Designing a nanobody against a DUF6883 domain

The surface this nanobody covers is a stretch of beta strands bordered by helix and loops, on a DUF6883 domain-containing protein from an unclassified cyanobacterium. The strands offer aromatic and aliphatic side chains, with charged ones around them.

The target sequence: MRIPVGADIPQEKLTHYLLLPKARNDKSKFLAQAGFTQEHPDALRLAIVSLTQSTETVEDGNNEYGVFYRIEGTLQGINGRNLAVIIIWIRWDVDNSFHFVTLKPQREPRT

The starting nanobody: QVQLQESGGGLVQPGGSLRLSCAASGTFSGDSVLGWYRQAPGKERELVASILLTVFLDYAESVEGRFTISRDNVKNTLYLQMNSLKPEDTAMYYCRDMVTNSWGQGTQVTVSS

Predicted complex (target, then binder):
Amino acid sequence: MRIPVGADIPQEKLTHYLLLPKARNDKSKFLAQAGFTQEHPDALRLAIVSLTQSTETVEDGNNEYGVFYRIEGTLQGINGRNLAVIIIWIRWDVDNSFHFVTLKPQREPRT
Amino acid sequence: QVQLQESGGGLVQPGGSLRLSCAASGTFSGDSVLGWYRQAPGKERELVASILLTVFLDYAESVEGRFTISRDNVKNTLYLQMNSLKPEDTAMYYCRDMVTNSWGQGTQVTVSS
């Protein structure tokens, strides 16, 4: 199953969560490697949506709010660098709408 | 719109502990990122800790290992356990639902002998 077209990502999750600079556990530093910045969240939104629309999801558990769906893939950066990521979505039980949860790095694949 | 109310602040000695609570008037949304912020006198408001869906936790470096964010979805309450408090932790502490951009009124924490 794929996440429906028109599922959106709250701008505040981009600017105040993913792209918020921190001293430790800093998702913004990871995303900046691919050129994503807090001042221009739309580039990150488009990259997340593009990967989401092109990838089948894996159902990955549930909680009191709904069912989690996981996407593993490559996030295309605006500076020519790509990032291996896991994107997590939730389908809310109350209305079956899909909501962006988070993005995190994949572990580096090595043989 | 969710209304938030902090409690649990007060005066405490260095090395002491406090637990802040943030009660919500409605249910936190399932995709909300909840956070504790603080503002010391003469400084900008800064993020101290955030939590998403009880499992995705982030902390400011200055508080990591000393503070613990948690939430109770049955009570619809956000917590901040603060241990090993230092004078530099003195600030007004605010809870926030970062997706709805809802703020509480704040609770004062003062660490002084």
């Amino acid at each position: 199953m794929r996440i429906p077209v028109g599922a959106d990502i709250p701008q505040e999750k981009l600017t105040h969560y993913l792209l918020l600079p921190k001293a430790r556990n800093d998702k913004s530093k990871f995303l900046a490697q691919a050129g994503f910045t807090q001042e221009h969240p739309d580039a990150l939104r488009l990259a997340i949506v593009s990967l989401t629309q092109s990838t089948e999801t894996v159902e990955d558990g549930n909680n009191e709010y709904g069912v989690f769906y996981r996407i593993e893939g490559t996030l295309q950066g605006i500076n020519g660098r790509n990032l291996a990521v896991i994107i997590i979505w939730i389908r809310w039980d109350v209305d079956n709408s899909f909501h962006f949860v988070t993005l995190k790095p994949q572990r580096e694949p090595r043989t | 719109q969710v209304q938030l109310q902090e409690s649990g602040g007060g005066l405490v000695q260095p090395g002491g502990s406090l637990r802040l609570s943030c009660a919500a008037s409605g249910t936190f949304s399932g995709d909300s990122v909840l956070g504790w912020y603080r503002q010391a006198p003469g400084k900008e408001r800064e993020l101290v800790a955030s939590i998403l869906l009880t499992v995705f936790l982030d902390y400011a470096e200055s508080v990591e290992g000393r503070f613990t964010i948690s939430r109770d979805n049955v009570k619809n309450t956000l917590y901040l356990q603060m241990n090993s408090l230092k004078p530099e932790d003195t600030a007004m502490y605010y809870c926030r639902d970062m997706v709805t951009n809802s703020w509480g009124q704040g609770t004062q924490v003062t660490v002084s002998s």

Every structure and effect described here comes from computer prediction, not measurement. Residues are numbered sequentially along each chain, with no antibody numbering scheme. All substitutions are in the binder, and each step is compared with the current lead, initially the starting design.

1. The binder's L53, in CDR2, packs against the target's Y65, F68 and V101. How should L53→K rank against the current lead? Below it, in predicted binding. The variant finds no reliable pose, probably because lysine brings a charge into a hydrophobic patch that offers it no partner.

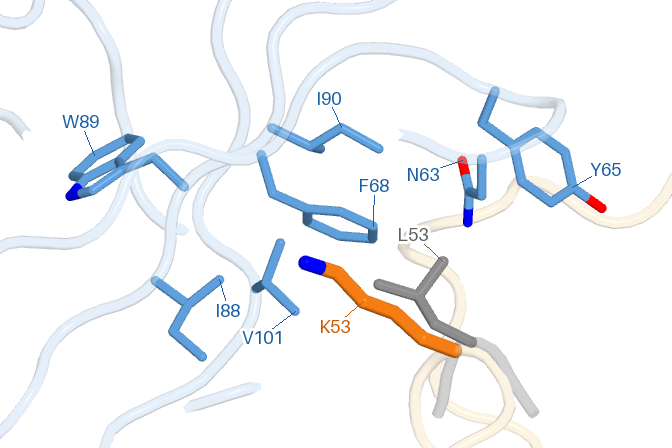
L53→K laid onto the earlier design's pose near target Y65, F68 and V101, with the old side chain gray, the new one orange and target residues blue. Throughout, dashed lines are the polar contacts of just the one model drawn; the text goes by what most predictions agree on, which may be fewer bonds.

2. G30, in the binder's CDR1, only grazes the target's Y65 and W92. Could G30→S boost binding? No, it is predicted to reduce it. The binder's placement becomes uncertain, so there are no contacts to explain the loss. Serine may give up glycine's backbone freedom without reaching anything useful.

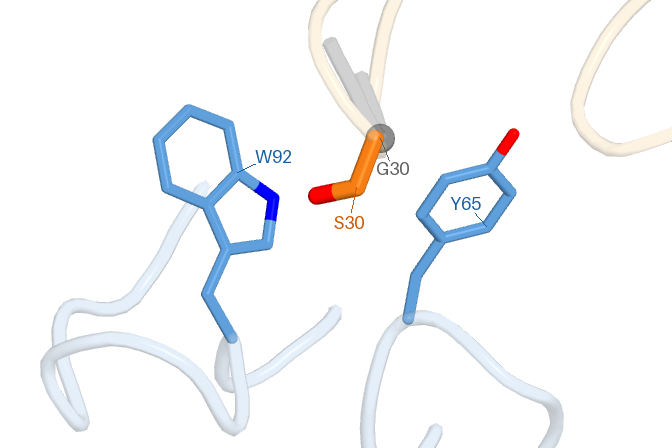
G30→S beside target Y65 and W92.

3. The binder's L52, in CDR2, rests on the target's Y17 and V101. What would you expect L52→F to do to binding? Probably weaken it, according to the prediction. No dependable pose emerges. Phenylalanine is hydrophobic too, so the likely trouble is fitting a larger, rigid ring into this space.

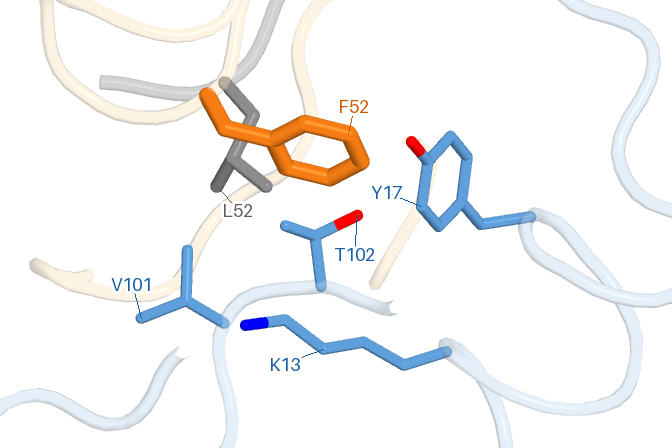
L52→F near target K13, Y17 and V101.

4. The binder's G30 brushes the target's Y65 and W92, while its V55 in CDR2 and N101 in CDR3 make no lasting contact. Where should G30→R/V55→R/N101→D rank? Far above the current lead in predicted binding, and all three substitutions are carried forward. R30 forms a salt bridge with the target's D93, hydrogen-bonds to the backbone of Y65 and packs on Y65, W92 and V94. R55 lies against the target's F68 and engages D60 through both a salt bridge and a hydrogen bond to its backbone. D101 only skims the target's H16, and the binder's D31 gains contact with target P10. Arginine plausibly suits both sites because its long stem can cover an aromatic ring while its tip reaches an acid, though this step cannot divide the credit among the three changes.

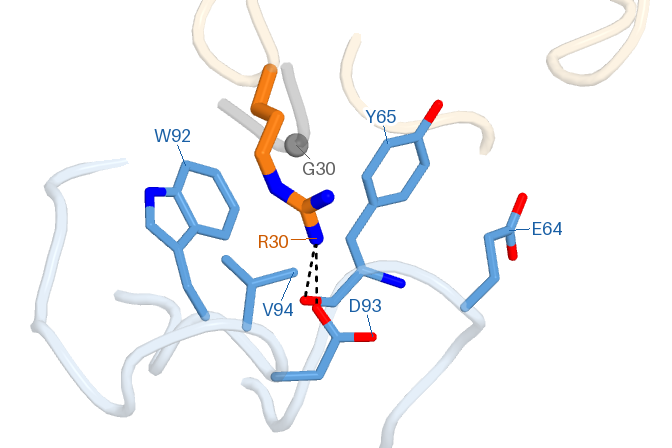
G30→R among target Y65, W92, D93 and V94.

5. The binder's new D101 makes only glancing contact with the target's H16. Could D101→F strengthen binding? No, the prediction is weaker binding. The ring does pack on H16, so the contacts do not account for the drop. Perhaps this peripheral position prefers a small polar residue to a partly exposed aromatic one.

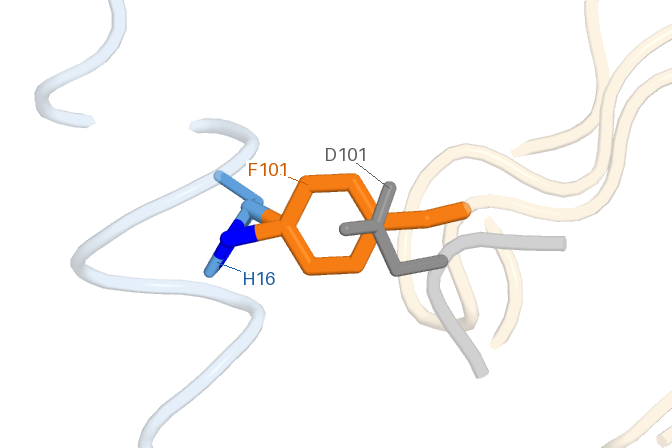
D101→F beside target H16.

6. The binder's R30 holds the target's Y65, W92, D93 and V94. Its L52 touches target K13, Y17 and V101, and its L53 packs on target Y65, F68, I90 and V101, with a backbone hydrogen bond to N63. What might R30→H/L52→R/L53→F do? Greatly weaken predicted binding. The complex has no trustworthy pose. Histidine may be too short to reach D93, arginine puts a charge near K13, and phenylalanine may crowd the hydrophobic patch, but their effects cannot be separated.

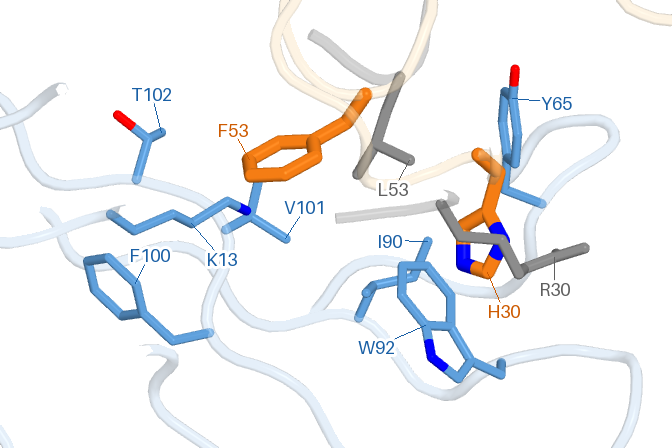
L53→F and R30→H laid onto the earlier design's pose, near target Y65, I90, W92 and V101.

7. F56, in the binder's CDR2, lies across the target's F68, I88, V101 and T102. How should F56→N compare with the current lead? It falls far below in computed binding. The binder no longer settles convincingly on the target, presumably because a small polar amide cannot cover this largely hydrophobic strand surface.

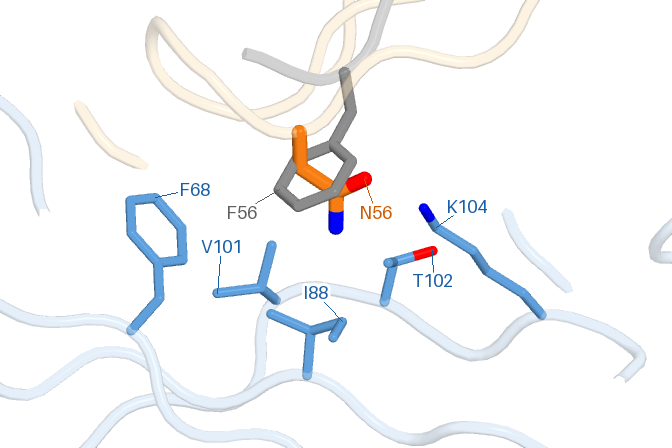
F56→N over target F68, I88, V101 and T102.

8. The binder's L52 packs on the target's K13, Y17 and V101. Its T54 in CDR2 just brushes target E64 and Y65, and its M98 in CDR3 does the same to target H16. Could L52→A/T54→E/M98→I improve binding? No, a large loss is predicted. A52 keeps only a trace of contact with V101, and E54 hydrogen-bonds to the target's N63 but sits close to the like charge of the target's E64. I98 packs on target H16 and Y17, and the binder's D58 gains a salt bridge to target K27. Meanwhile R30 loses its links to the target's D93, V94 and Y65 backbone. Lost packing and charge repulsion are plausible causes, though neither is tested alone.

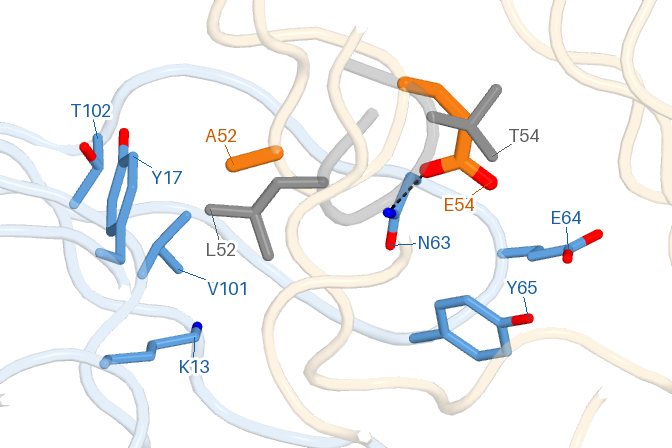
L52→A and T54→E near target Y17, N63, E64 and V101.

9. The binder's R55 pairs with the target's D60, bonds to its backbone and leans on F68. What would you expect from R55→Y? Much weaker binding, by prediction. No clear pose is found. Tyrosine could in principle pack on F68 but cannot form the salt bridge, which suggests that arginine's charge and reach matter here.

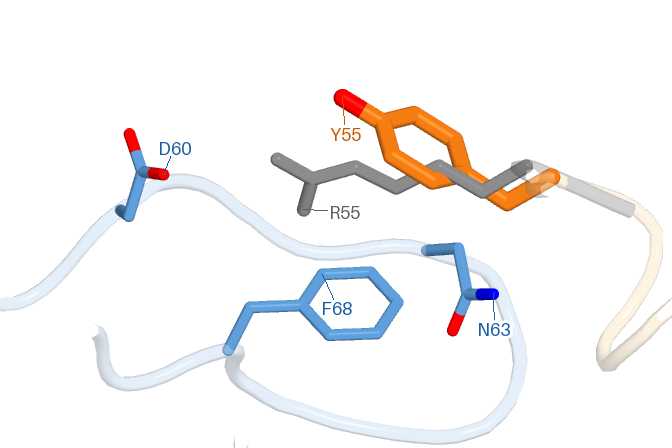
R55→Y near target D60, N63 and F68.

10. The binder's M98 has only a slight brush with the target's H16. Where should M98→I rank on its own? Above the current lead in predicted binding, so it is kept. I98 touches H16 just as lightly, and the binder's D31 loses its packing on target P10, so the contacts leave the gain unexplained. A beta-branched side chain might steady CDR3. The result also points to the other two substitutions as the trouble in step 8.

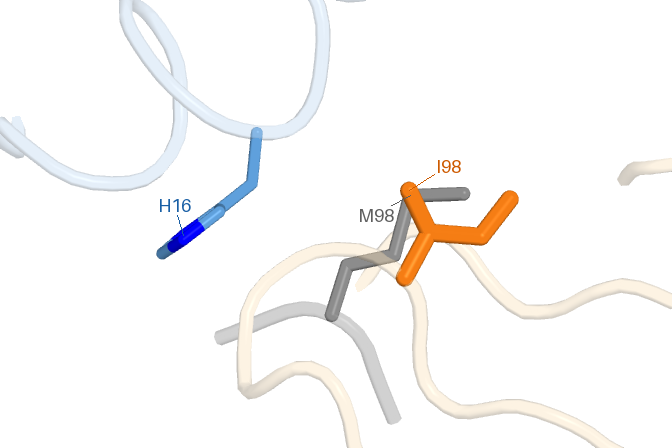
M98→I beside target H16.

11. R96, in the binder's CDR3, hardly meets the target's L20. Could R96→Y boost binding? No, it is expected to reduce it. Y96 grazes the target's H16 instead. The binder's I98 gains packing on target H16 and Y17, and its D31 on target P10, but its V99 comes away from target E12. The loop seems to shift unfavorably, although these mixed changes give no clear cause.

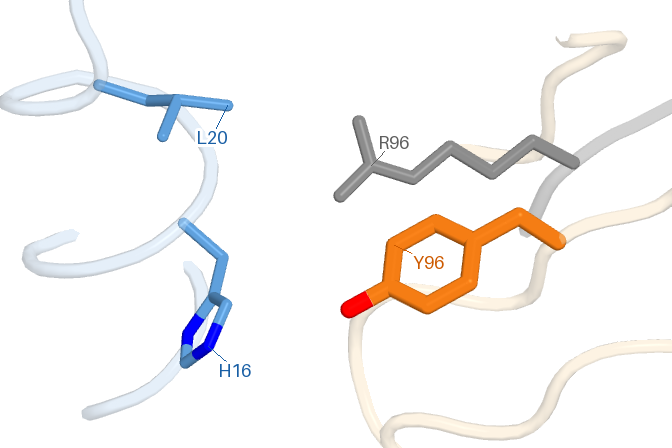
R96→Y near target H16 and L20.

12. The binder's L52 and L53 together cover the target's K13, Y17, Y65, F68, I90, W92 and V101. Its D58, also in CDR2, forms a salt bridge with target K22 and a hydrogen bond with N25. What should L52→F/L53→F/D58→T do to binding? Weaken it sharply, the prediction says. The pose becomes unreliable. L52→F was already unfavorable alone, and a second ring and the missing charge may add to the damage.

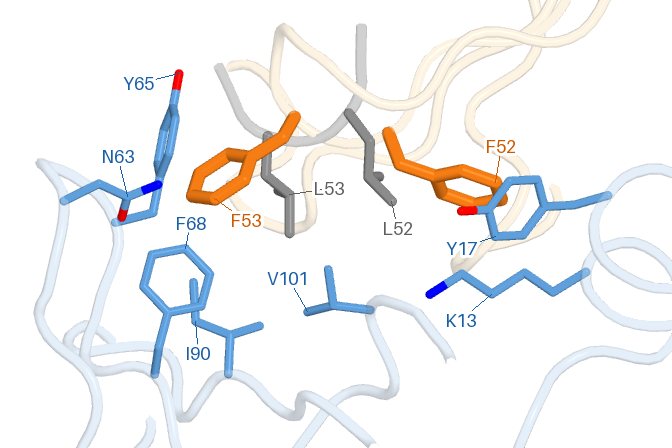
L53→F and L52→F near target Y17, Y65, F68, I90 and V101.

13. The binder's R30 and R55 form salt bridges with the target's D93 and D60 respectively, and its L52 sits on target K13, Y17 and V101. How should R30→V/L52→I/R55→N rank? Far below the current lead in modelled binding. No credible pose remains. Removing both salt bridges is the likeliest explanation, and the subtler change to isoleucine cannot be judged in this company.

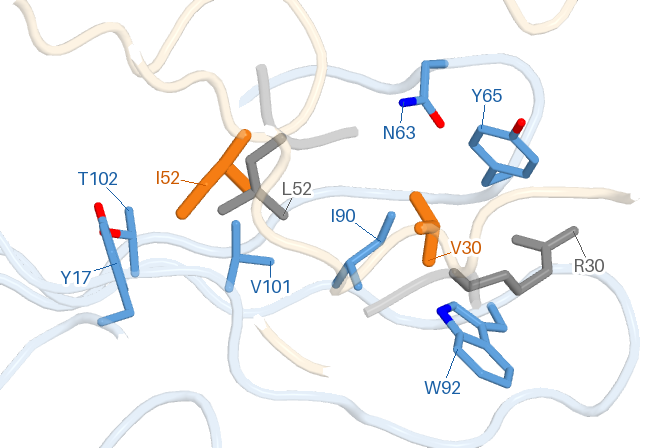
R30→V and L52→I near target Y17, Y65, W92 and V101.

14. V33, in the binder's CDR1, packs against the target's Y17. Could V33→L tighten binding? No, it is predicted to loosen it. L33 still packs on Y17, and the binder's D58 gains packing on target N25, but R30 loses its hydrogen bond to the backbone of target Y65. The larger side chain may nudge CDR1 out of position.

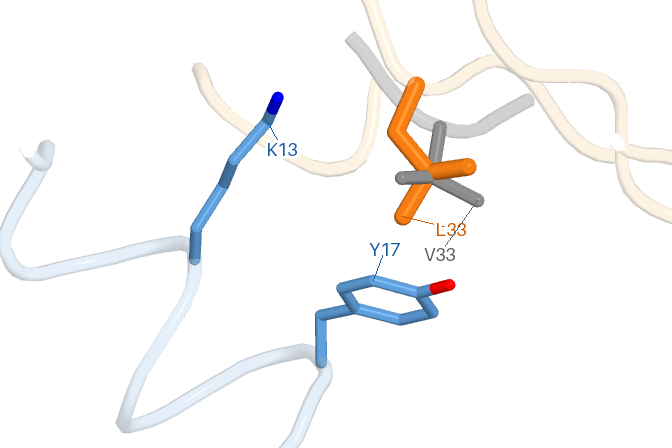
V33→L near target K13 and Y17.

15. The binder's V99, in CDR3, packs on the target's E12 and makes a backbone hydrogen bond to H16. What would you expect V99→L to do? Probably strengthen binding, as the prediction has it, and the variant becomes the current lead. L99 packs on both E12 and K13 of the target's helix, though the bond to H16 is no longer seen. The binder's D31 also gains packing on K13 and is no longer close to the like-charged target D8. Leucine's extra reach probably lets it lie along the nonpolar stems of the two charged helix residues.

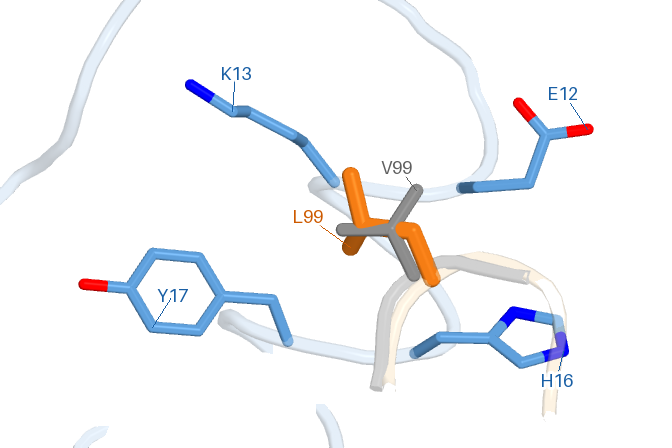
V99→L beside target E12, K13, H16 and Y17.

16. The binder's F56 covers the target's F68, I88, V101 and T102. Where should F56→Y rank? Below the current lead in predicted binding. Y56 packs on the same residues, so the contacts offer no explanation. The added hydroxyl may pay a price for shedding water without gaining a hydrogen bond.

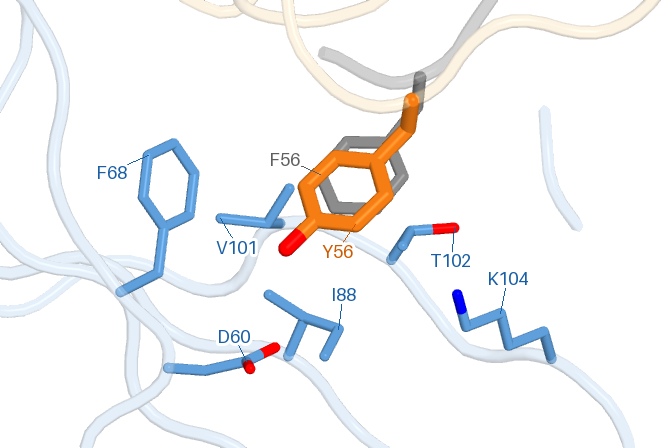
F56→Y over target F68, I88, V101 and T102.

The best design overall is the one from step 15. It carries G30→R/V55→R/M98→I/V99→L/N101→D, has a confidently modelled interface, and is predicted to bind far better than the starting nanobody.

Its sequence: QVQLQESGGGLVQPGGSLRLSCAASGTFSRDSVLGWYRQAPGKERELVASILLTRFLDYAESVEGRFTISRDNVKNTLYLQMNSLKPEDTAMYYCRDILTDSWGQGTQVTVSS

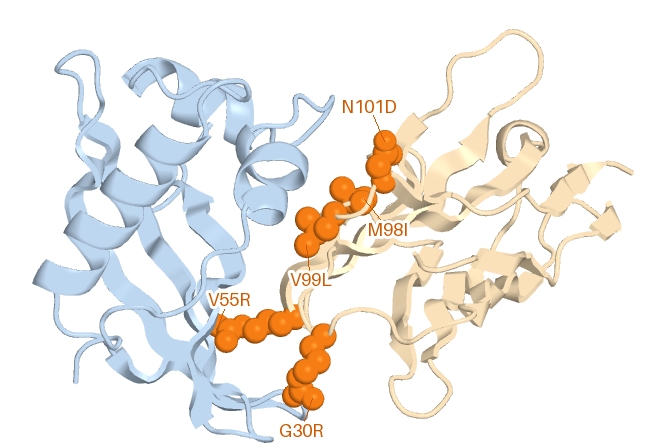
The whole final complex, with the target pale blue, the binder pale orange and the side chains that differ from the start shown as orange spheres.

Against this target, the predictions favor a closely fitted hydrophobic center flanked by charge pairs. The binder's L52, L53 and F56 form that center, covering the target's Y17, Y65, F68, I88, I90 and V101, with the binder's V33 alongside on Y17. At the edges, arginines at binder positions 30 and 55 reach the target's D93 and D60 while lying on aromatic rings, and the evidence for R55 is the more direct. The binder's D31 and D58 pair with the target's K13 and K22, though neither is tested alone. In CDR3, the predictions favor leucine at 99 against the target's helix, isoleucine at 98, and keeping R96 and D101.

They disfavor polar or charged groups in the hydrophobic center, extra bulk at binder positions 33 and 52, aromatic rings at 96 and 101, and the loss of R55's charge. Changes made only in combination also caution against giving up R30, shrinking L52 or placing an acid beside the target's E64. More contact is not enough by itself, since several variants gain contacts and still lose predicted binding.